Scientist: The surface our binder covers is made mostly of loops and strand edges, with an acidic stretch beside a hydrophobic patch. It belongs to a DUF2442 domain-containing protein from Pseudomonadota, possibly just one domain of it.

The target sequence is: MHTHANAEEDRTPEIIPPITPSAPWRVREVEPRPQFRLWVRFNDGTEGDVDMAGLVRSSGAGVFAALRDEMLFRQVRLECGAVTWPGDLDLAPDAMYEAIKVHGEWVVE

The starting design, a helical minibinder of 63 residues, is: QSEEEEYDRYARILRREVEELMKILKEKGVIPENQDYAKPAEVKTLEKQERELRKLLEEAEAQ

Predicted complex (target, then binder):
Amino acid sequence: MHTHANAEEDRTPEIIPPITPSAPWRVREVEPRPQFRLWVRFNDGTEGDVDMAGLVRSSGAGVFAALRDEMLFRQVRLECGAVTWPGDLDLAPDAMYEAIKVHGEWVVE
Amino acid sequence: QSEEEEYDRYARILRREVEELMKILKEKGVIPENQDYAKPAEVKTLEKQERELRKLLEEAEAQ
Repeated sequence: MHTHANAEEDRTPEIIPPITPSAPWRVREVEPRPQFRLWVRFNDGTEGDVDMAGLVRSSGAGVFAALRDEMLFRQVRLECGAVTWPGDLDLAPDAMYEAIKVHGEWVVE
Repeated sequence: QSEEEEYDRYARILRREVEELMKILKEKGVIPENQDYAKPAEVKTLEKQERELRKLLEEAEAQ
């Protein structure tokens, strides 16, 4: 008895299709800055800062604790319009966009 | 557009699953109540979180 048709066996992550990031809230540019900060620009030209110090230093950082390594943090890149690091770490571009549109920055807690 | 929508739907479902696992594990006392790092995460991170949380749940239920 191998695979049943119910969704519980499909809870492992599925292969997602490639996307062409066109939405205004997808990230187009990213630059790392000292003290666990990023500068980003989105497809619509909106730009702002991301302050990750609170997250990466907290006891609740979880998998994000790996970014305390500044050498790893500086290896940030873009995949599918999302800020991404080696080790399969990424940030939600829609949440980032909303925070930056409203406040000019995203302080990630 | 339909590819972006499918990606967004997958991400939403995955986020919901991670949040549900966290609620269960908080109720069981396995993880702290104030631990919620799913909010800033996207697909790659959520997939890692799901695997780790499912492993914790399996361990908790094996006791």

How do the two fit together?

Colleague: All the structures and binding effects here are computed predictions, not measurements. The binder's first helix lies by the target's loop around Ile19 to Arg26. Its second and third helices, with their connecting loop, meet the target's Phe64 and Asp90.

Scientist: The first round puts glutamate in place of Pro40 and arginine in place of Glu50. What happens?

Colleague: It is predicted to bind far worse, and no reliable complex emerges. Pro40, in the binder's second helix, rests against the target's Phe64, Trp106 and Val108, where a charge is probably costly to bury. Glu50 hardly reaches the target, but the two effects can't be separated.

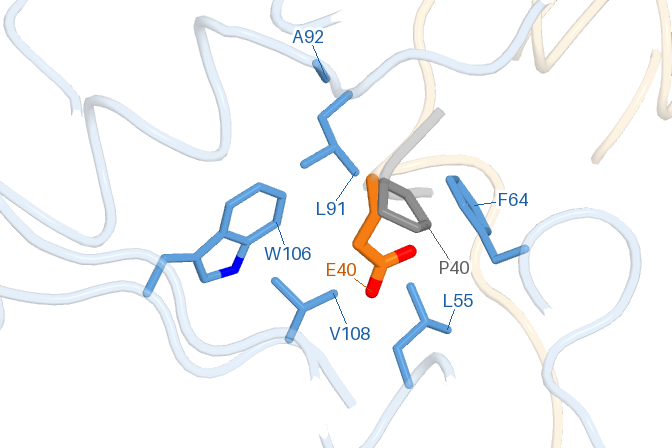
Glutamate in place of Pro40 near the target's Phe64, Trp106 and Val108, with the old side chain gray, the new one orange and target residues blue. Dashes in these pictures mark polar contacts in a single prediction; the description keeps to bonds found in a majority of the models.

Scientist: What about methionine in place of Tyr7, with lysine in place of Glu42?

Colleague: That is predicted to be severely damaging, again without a dependable pose. Tyr7, in the first helix, lies against the target's Ile16, Ile19 and Arg26. The binder's loop residue Glu42 hydrogen bonds to Asp90 through its backbone and sits near Asp94. Lysine might seem to suit those acids, so charge alone doesn't explain this.

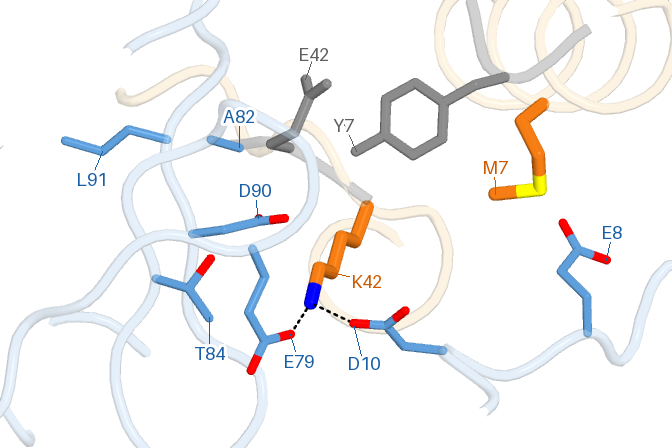
Lysine in place of Glu42 and methionine in place of Tyr7, with the target's Asp10, Glu79 and Asp90.

Scientist: And leucine in place of Glu6, with valine in place of Pro40?

Colleague: This design is predicted to bind far better and becomes the current lead. Val40 keeps proline's backbone hydrogen bond to the target's Ala92 and its contacts with Trp106 and Val108. It leaves Phe64, while the binder's Tyr37 gains both Val63 and Phe64. Valine may let the second helix settle more snugly, though Leu6, without lasting target contact, could contribute indirectly.

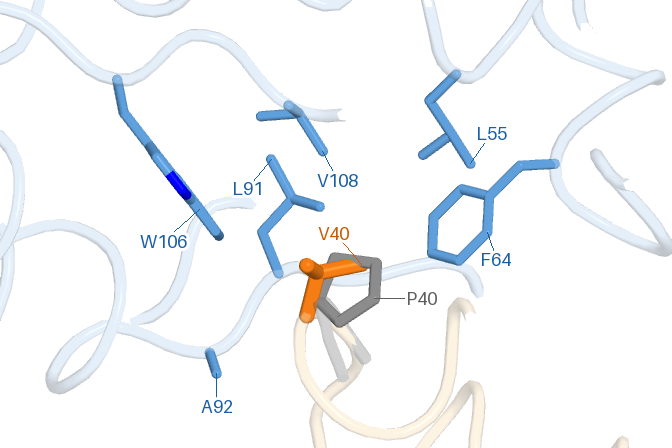
Valine in place of Pro40, with the target's Phe64, Ala92, Trp106 and Val108.

Scientist: From there, how about arginine in place of Val40 and tyrosine in place of Lys44?

Colleague: The pair is predicted to be strongly deleterious. Arg40 keeps valine's contacts and adds a hydrogen bond to the backbone of the target's Glu109. In the third helix, Tyr44 hydrogen bonds to the target's Glu79 but loses lysine's salt bridges with Glu79 and Asp88. That lost pairing, or a charge on the hydrophobic patch, could be responsible.

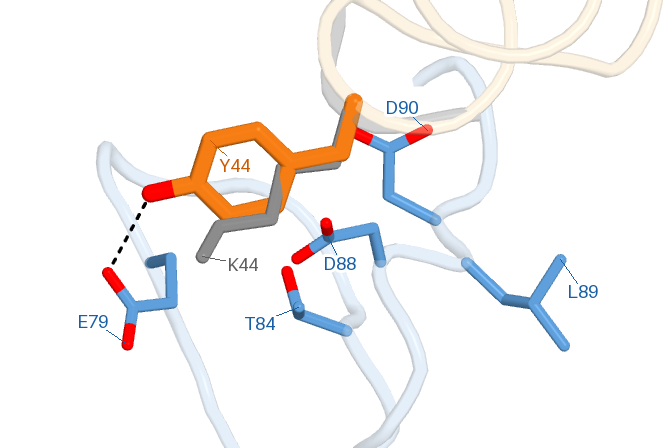
Tyrosine in place of Lys44, with the target's Glu79, Thr84, Asp88 and Asp90.

Scientist: What does glycine in place of Ala41 do alone?

Colleague: It is predicted to be neutral, so the lead stays. Without its methyl group, this loop residue only grazes the target's Phe64. The binder's Val40 picks up Phe64, perhaps compensating, and Tyr37 trades the target's Val63 for Gly60.

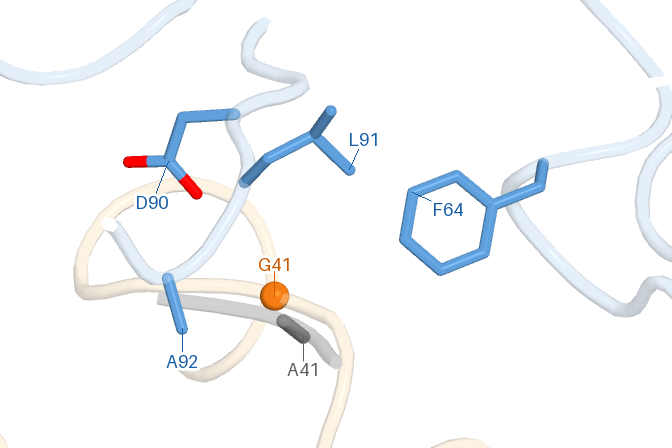
Glycine in place of Ala41, with the target's Phe64, Asp90, Leu91 and Ala92.

Scientist: Suppose we have glutamate in place of Asp8 and proline in place of Gln49?

Colleague: Predicted binding is far worse, with no trustworthy arrangement. Asp8 touches the target's Trp25 and forms a salt bridge with Arg26, while Gln49 touches Val63. Glutamate keeps the charge with a longer reach. Proline lacks the backbone NH that the third helix needs, making it the likelier, though unproven, cause.

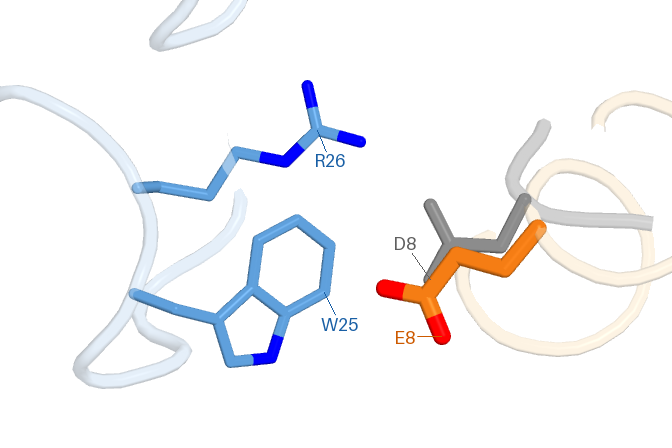
Glutamate in place of Asp8, with the target's Trp25 and Arg26.

Scientist: How does phenylalanine in place of Val40 fare with isoleucine in place of Thr45?

Colleague: They are predicted to be highly damaging, and the binder's placement becomes uncertain. Thr45, in the third helix, touches the target's Phe64 and hydrogen bonds with Asp88 and Asp90. Isoleucine has no hydroxyl to offer Asp90, and phenylalanine may crowd the space valine fills.

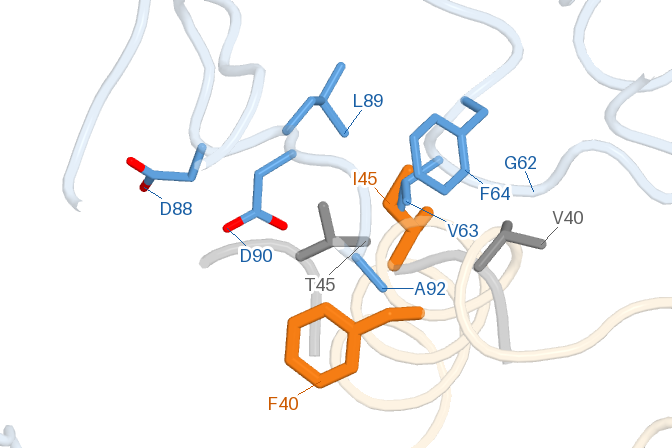
Isoleucine in place of Thr45 and phenylalanine in place of Val40, laid onto the earlier pose, with the target's Phe64, Asp90 and Ala92.

Scientist: And lysine in place of Glu3?

Colleague: That is predicted to be tolerated, without displacing the lead. Both side chains merely brush the target's Pro18 and Ile19, which probably explains why reversing the charge matters little.

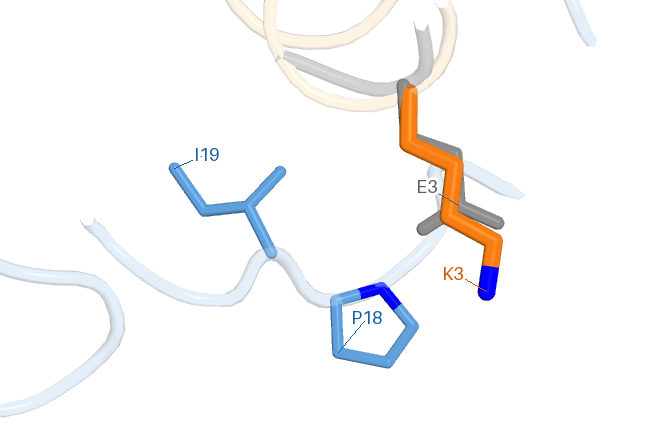
Lysine in place of Glu3, with the target's Pro18 and Ile19.

Scientist: What if we combine proline in place of Val40 with glycine in place of Ala41?

Colleague: The combination is predicted to bind far worse. Pro40 regains the target's Phe64, but the binder's Tyr37 loses Val63 and Phe64, and its Asn34 loses a hydrogen bond to Ser59. Since glycine alone is neutral, this points to proline, at least beside glycine, and supports valine's role in the earlier gain.

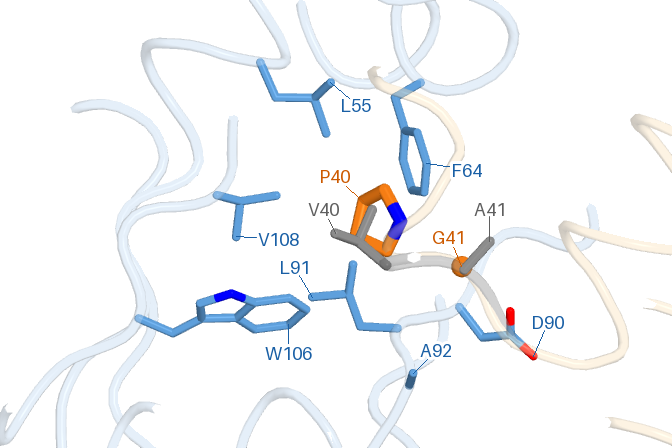
Proline in place of Val40 and glycine in place of Ala41, with the target's Phe64, Ala92 and Trp106.

Scientist: What about methionine in place of Gln35 and tyrosine in place of Glu50?

Colleague: This pair is predicted to be advantageous and gives us a new lead. The contacts don't readily explain it. Met35, in a loop, only skims the target's Gly60, which glutamine lies against, and Tyr50 has no consistent partner. Elsewhere, the binder's Glu4 gains contact with the target's Pro21 and a hydrogen bond to Ser22's backbone.

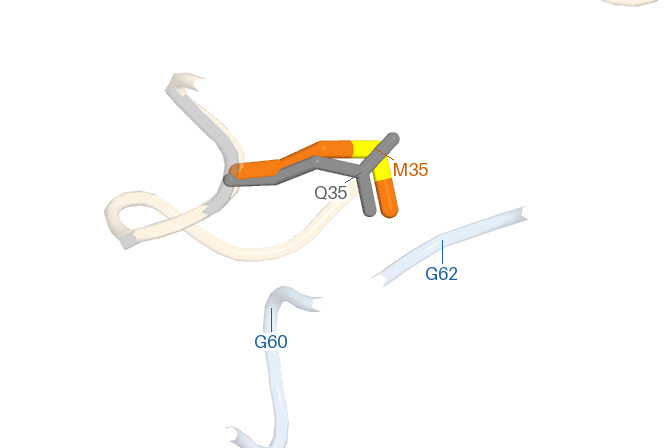
Methionine in place of Gln35, with the target's Gly60 and Gly62.

Scientist: Does glutamate in place of Arg9 matter?

Colleague: It is predicted to bind about as well, and isn't kept. Neither side chain at this first-helix position engages the target persistently.

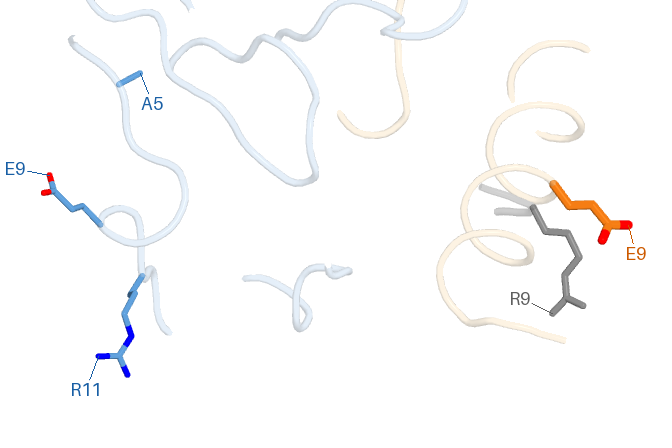
Glutamate in place of Arg9, with the target's Ala5, Glu9 and Arg11.

Scientist: And glutamate in place of Gln1, with tyrosine in place of Gln49?

Colleague: The design is predicted to bind worse. The binder's first residue stays clear of the target either way. Tyr49 keeps glutamine's contact with the target's Val63, hydrogen bonds to its backbone and also reaches Gly62. Added contacts evidently don't guarantee a better prediction, and they leave this decline unexplained.

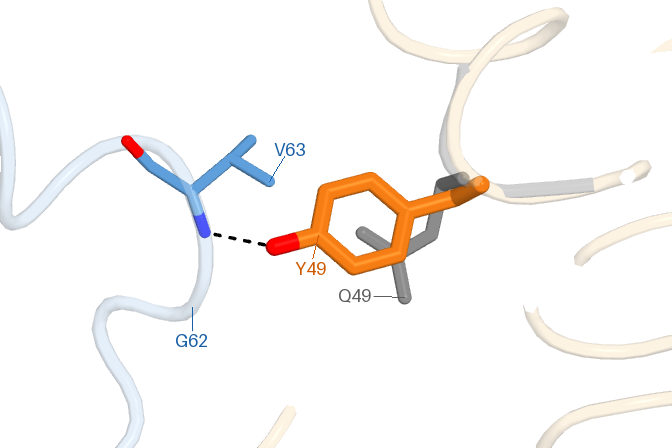
Tyrosine in place of Gln49, with the target's Gly62 and Val63.

Scientist: How about arginine in place of Lys44 and serine in place of Thr45?

Colleague: Together they are predicted to be deleterious. Arg44 retains both salt bridges but loses contact with the target's Thr84. Ser45 still bonds to Asp90 but loses the backbone hydrogen bond with Asp88. Charge and hydroxyl both survive, so I infer that shape matters at one or both positions.

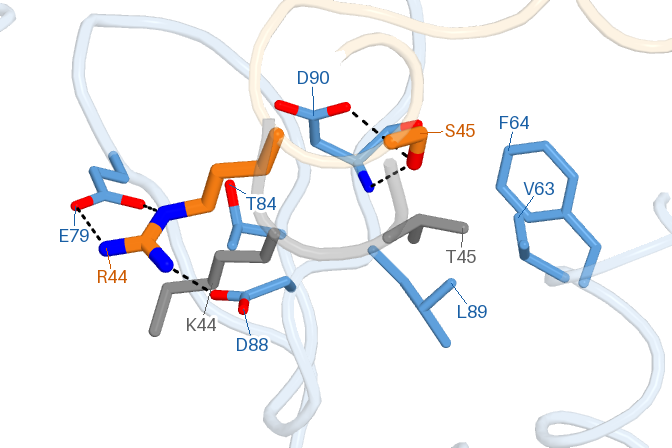
Arginine in place of Lys44 and serine in place of Thr45, with the target's Glu79, Thr84, Asp88 and Asp90.

Scientist: What happens with isoleucine in place of Glu42 and tyrosine in place of Lys44?

Colleague: They are predicted to bind far worse, leaving no credible pose. Tyrosine again removes the charge that pairs with the target's Glu79 and Asp88. Branched isoleucine may also restrict the loop where it bonds to Asp90.

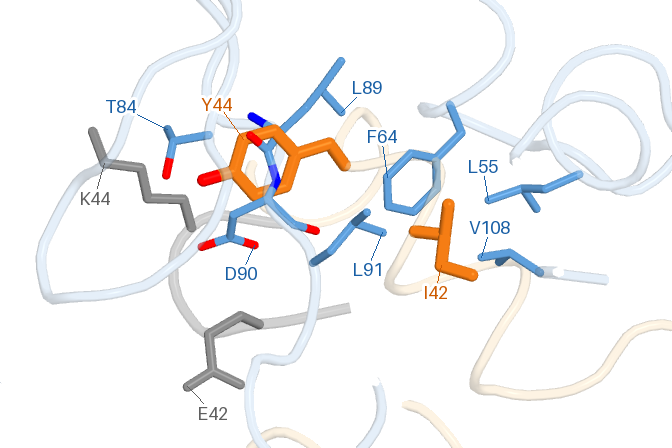
Isoleucine in place of Glu42 and tyrosine in place of Lys44, laid onto the earlier pose, with the target's Phe64, Thr84 and Asp90.

Scientist: And glycine in place of Glu42?

Colleague: That replacement is predicted to be beneficial and joins the current lead. Glutamate's contacts with the target's Ala92 and Pro93 go, as does its likely repulsion from Asp94. Gly42 keeps the hydrogen bond to Asp90 and adds one between the two backbones. As the lysine and isoleucine designs also remove the acid, glycine's size and flexibility may be important, though both of those carry second replacements.

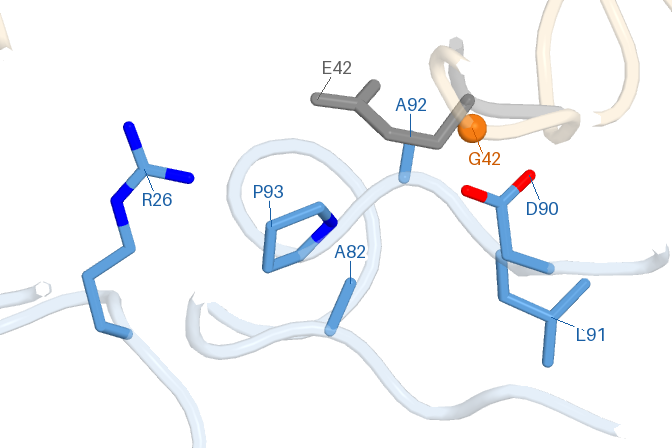
Glycine in place of Glu42, with the target's Asp90, Leu91, Ala92 and Pro93.

Scientist: What about leucine in place of Tyr7 and tryptophan in place of Tyr10?

Colleague: Their predicted effect is neutral, and the lead stands. Leu7 gives up tyrosine's contact with the target's Ile19 and only grazes Arg26 and Cys80. Neither aromatic at position 10 holds onto the target in this background.

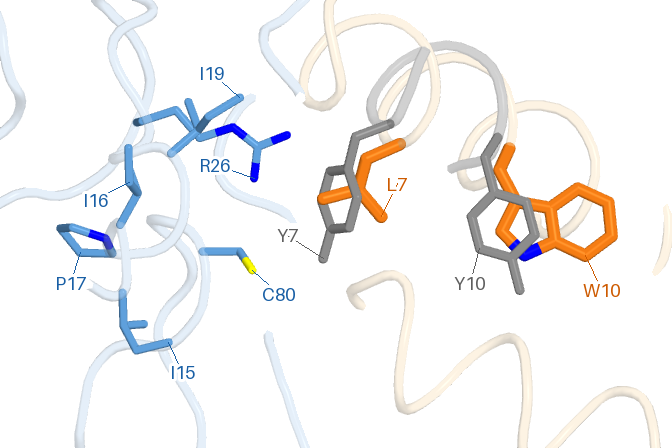
Leucine in place of Tyr7 and tryptophan in place of Tyr10, with the target's Ile16, Ile19, Arg26 and Cys80.

Scientist: And glutamine in place of Glu3, with glutamine in place of Met35?

Colleague: The pair is predicted to be tolerated, with no gain to carry forward. Before and after, position 3 just skims the target's Ile19, and position 35 its Gly60 and Gly62. This suggests the lead doesn't depend on methionine.

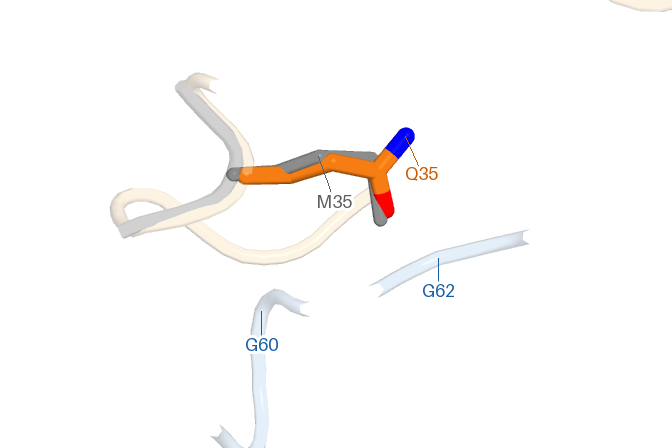
Glutamine in place of Met35, with the target's Gly60 and Gly62.

Scientist: How do asparagine in place of Tyr37 and tryptophan in place of Ala41 fare?

Colleague: They are predicted to be damaging. Tyr37 spreads across the target's Ala61 through Phe64, a surface that the smaller asparagine abandons. Trp41 touches Phe64, as alanine does. The binder's Asn34 also loses the target's Ser59, and its Gln49 loses Val63. Either the missing ring or tryptophan's bulk could loosen this side.

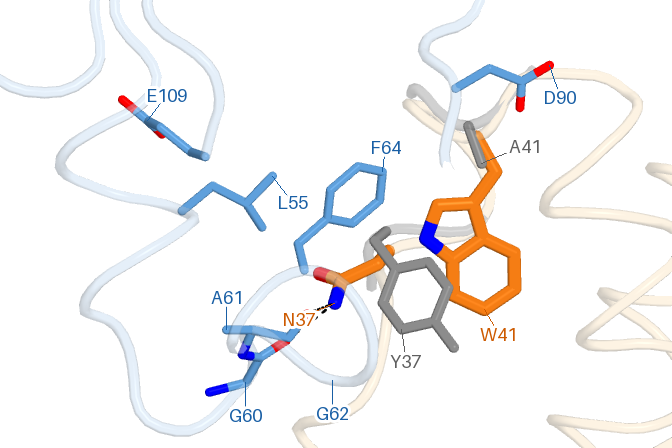
Asparagine in place of Tyr37 and tryptophan in place of Ala41, with the target's Ala61, Gly62 and Phe64.

Scientist: What about glutamine in place of Tyr7 and lysine in place of Val43?

Colleague: Predicted binding is about the same, so neither is kept. Gln7 lets go of the target's Ile19, and the binder's Thr45 loses its hydrogen bonds to Asp88. Lys43 bonds to Asp90 through its backbone just as valine does, which may leave that side chain free to vary.

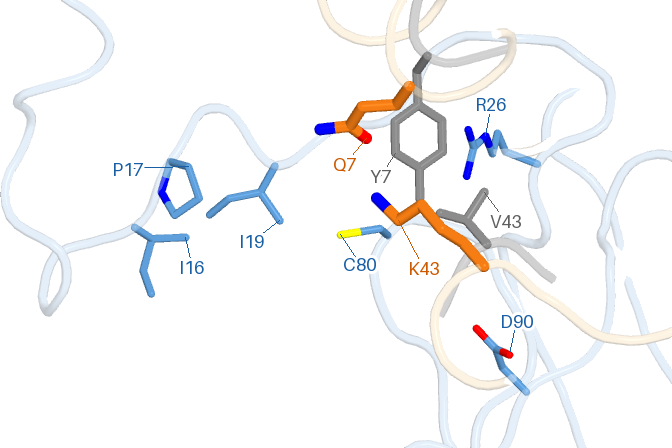
Glutamine in place of Tyr7 and lysine in place of Val43, with the target's Ile19, Arg26 and Asp90.

Scientist: Which design comes out best overall?

Colleague: The one carrying Leu6, Met35, Val40, Gly42 and Tyr50. It is predicted to bind far better than the start, with a confidently modelled interface.

Its sequence is: QSEEELYDRYARILRREVEELMKILKEKGVIPENMDYAKVAGVKTLEKQYRELRKLLEEAEAQ

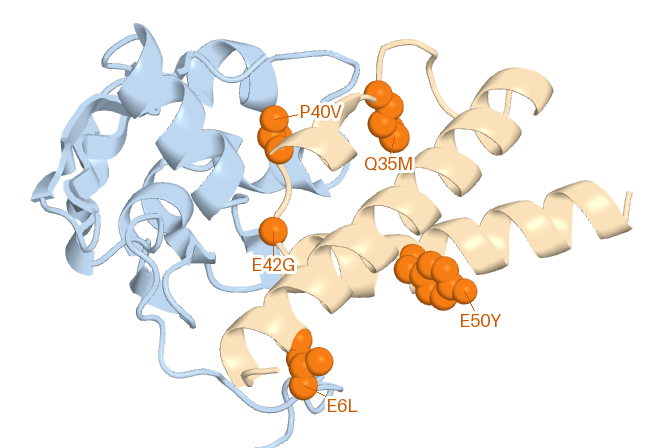
The whole final complex, with the target pale blue, the binder pale orange and side chains that differ from the start as orange spheres.

Scientist: So what does this target want from a binder?

Colleague: The predictions favor a binder whose backbone, from position 42 to 45, wraps the target's Asp90 in hydrogen bonds. That works best with glycine at 42, lysine at 44 pairing with the target's Glu79 and Asp88, and threonine at 45 supplying a hydroxyl.

Next to this, they favor compact valine at 40 against the target's Trp106 and Val108, a small residue at 41, and tyrosine at 37 covering Ala61 through Phe64. The binder's Glu4 and Asp8 pair with the target's Arg26, though neither is tested alone. Binder positions 3, 7, 9, 10, 35 and 43 look more permissive.

The predictions argue against charge, bulk or proline at 40, an acid at 42, losing the charge at 44 or the hydroxyl at 45, and proline within the third helix. Most of those warnings rest on paired replacements, so the blame on any single residue remains an inference.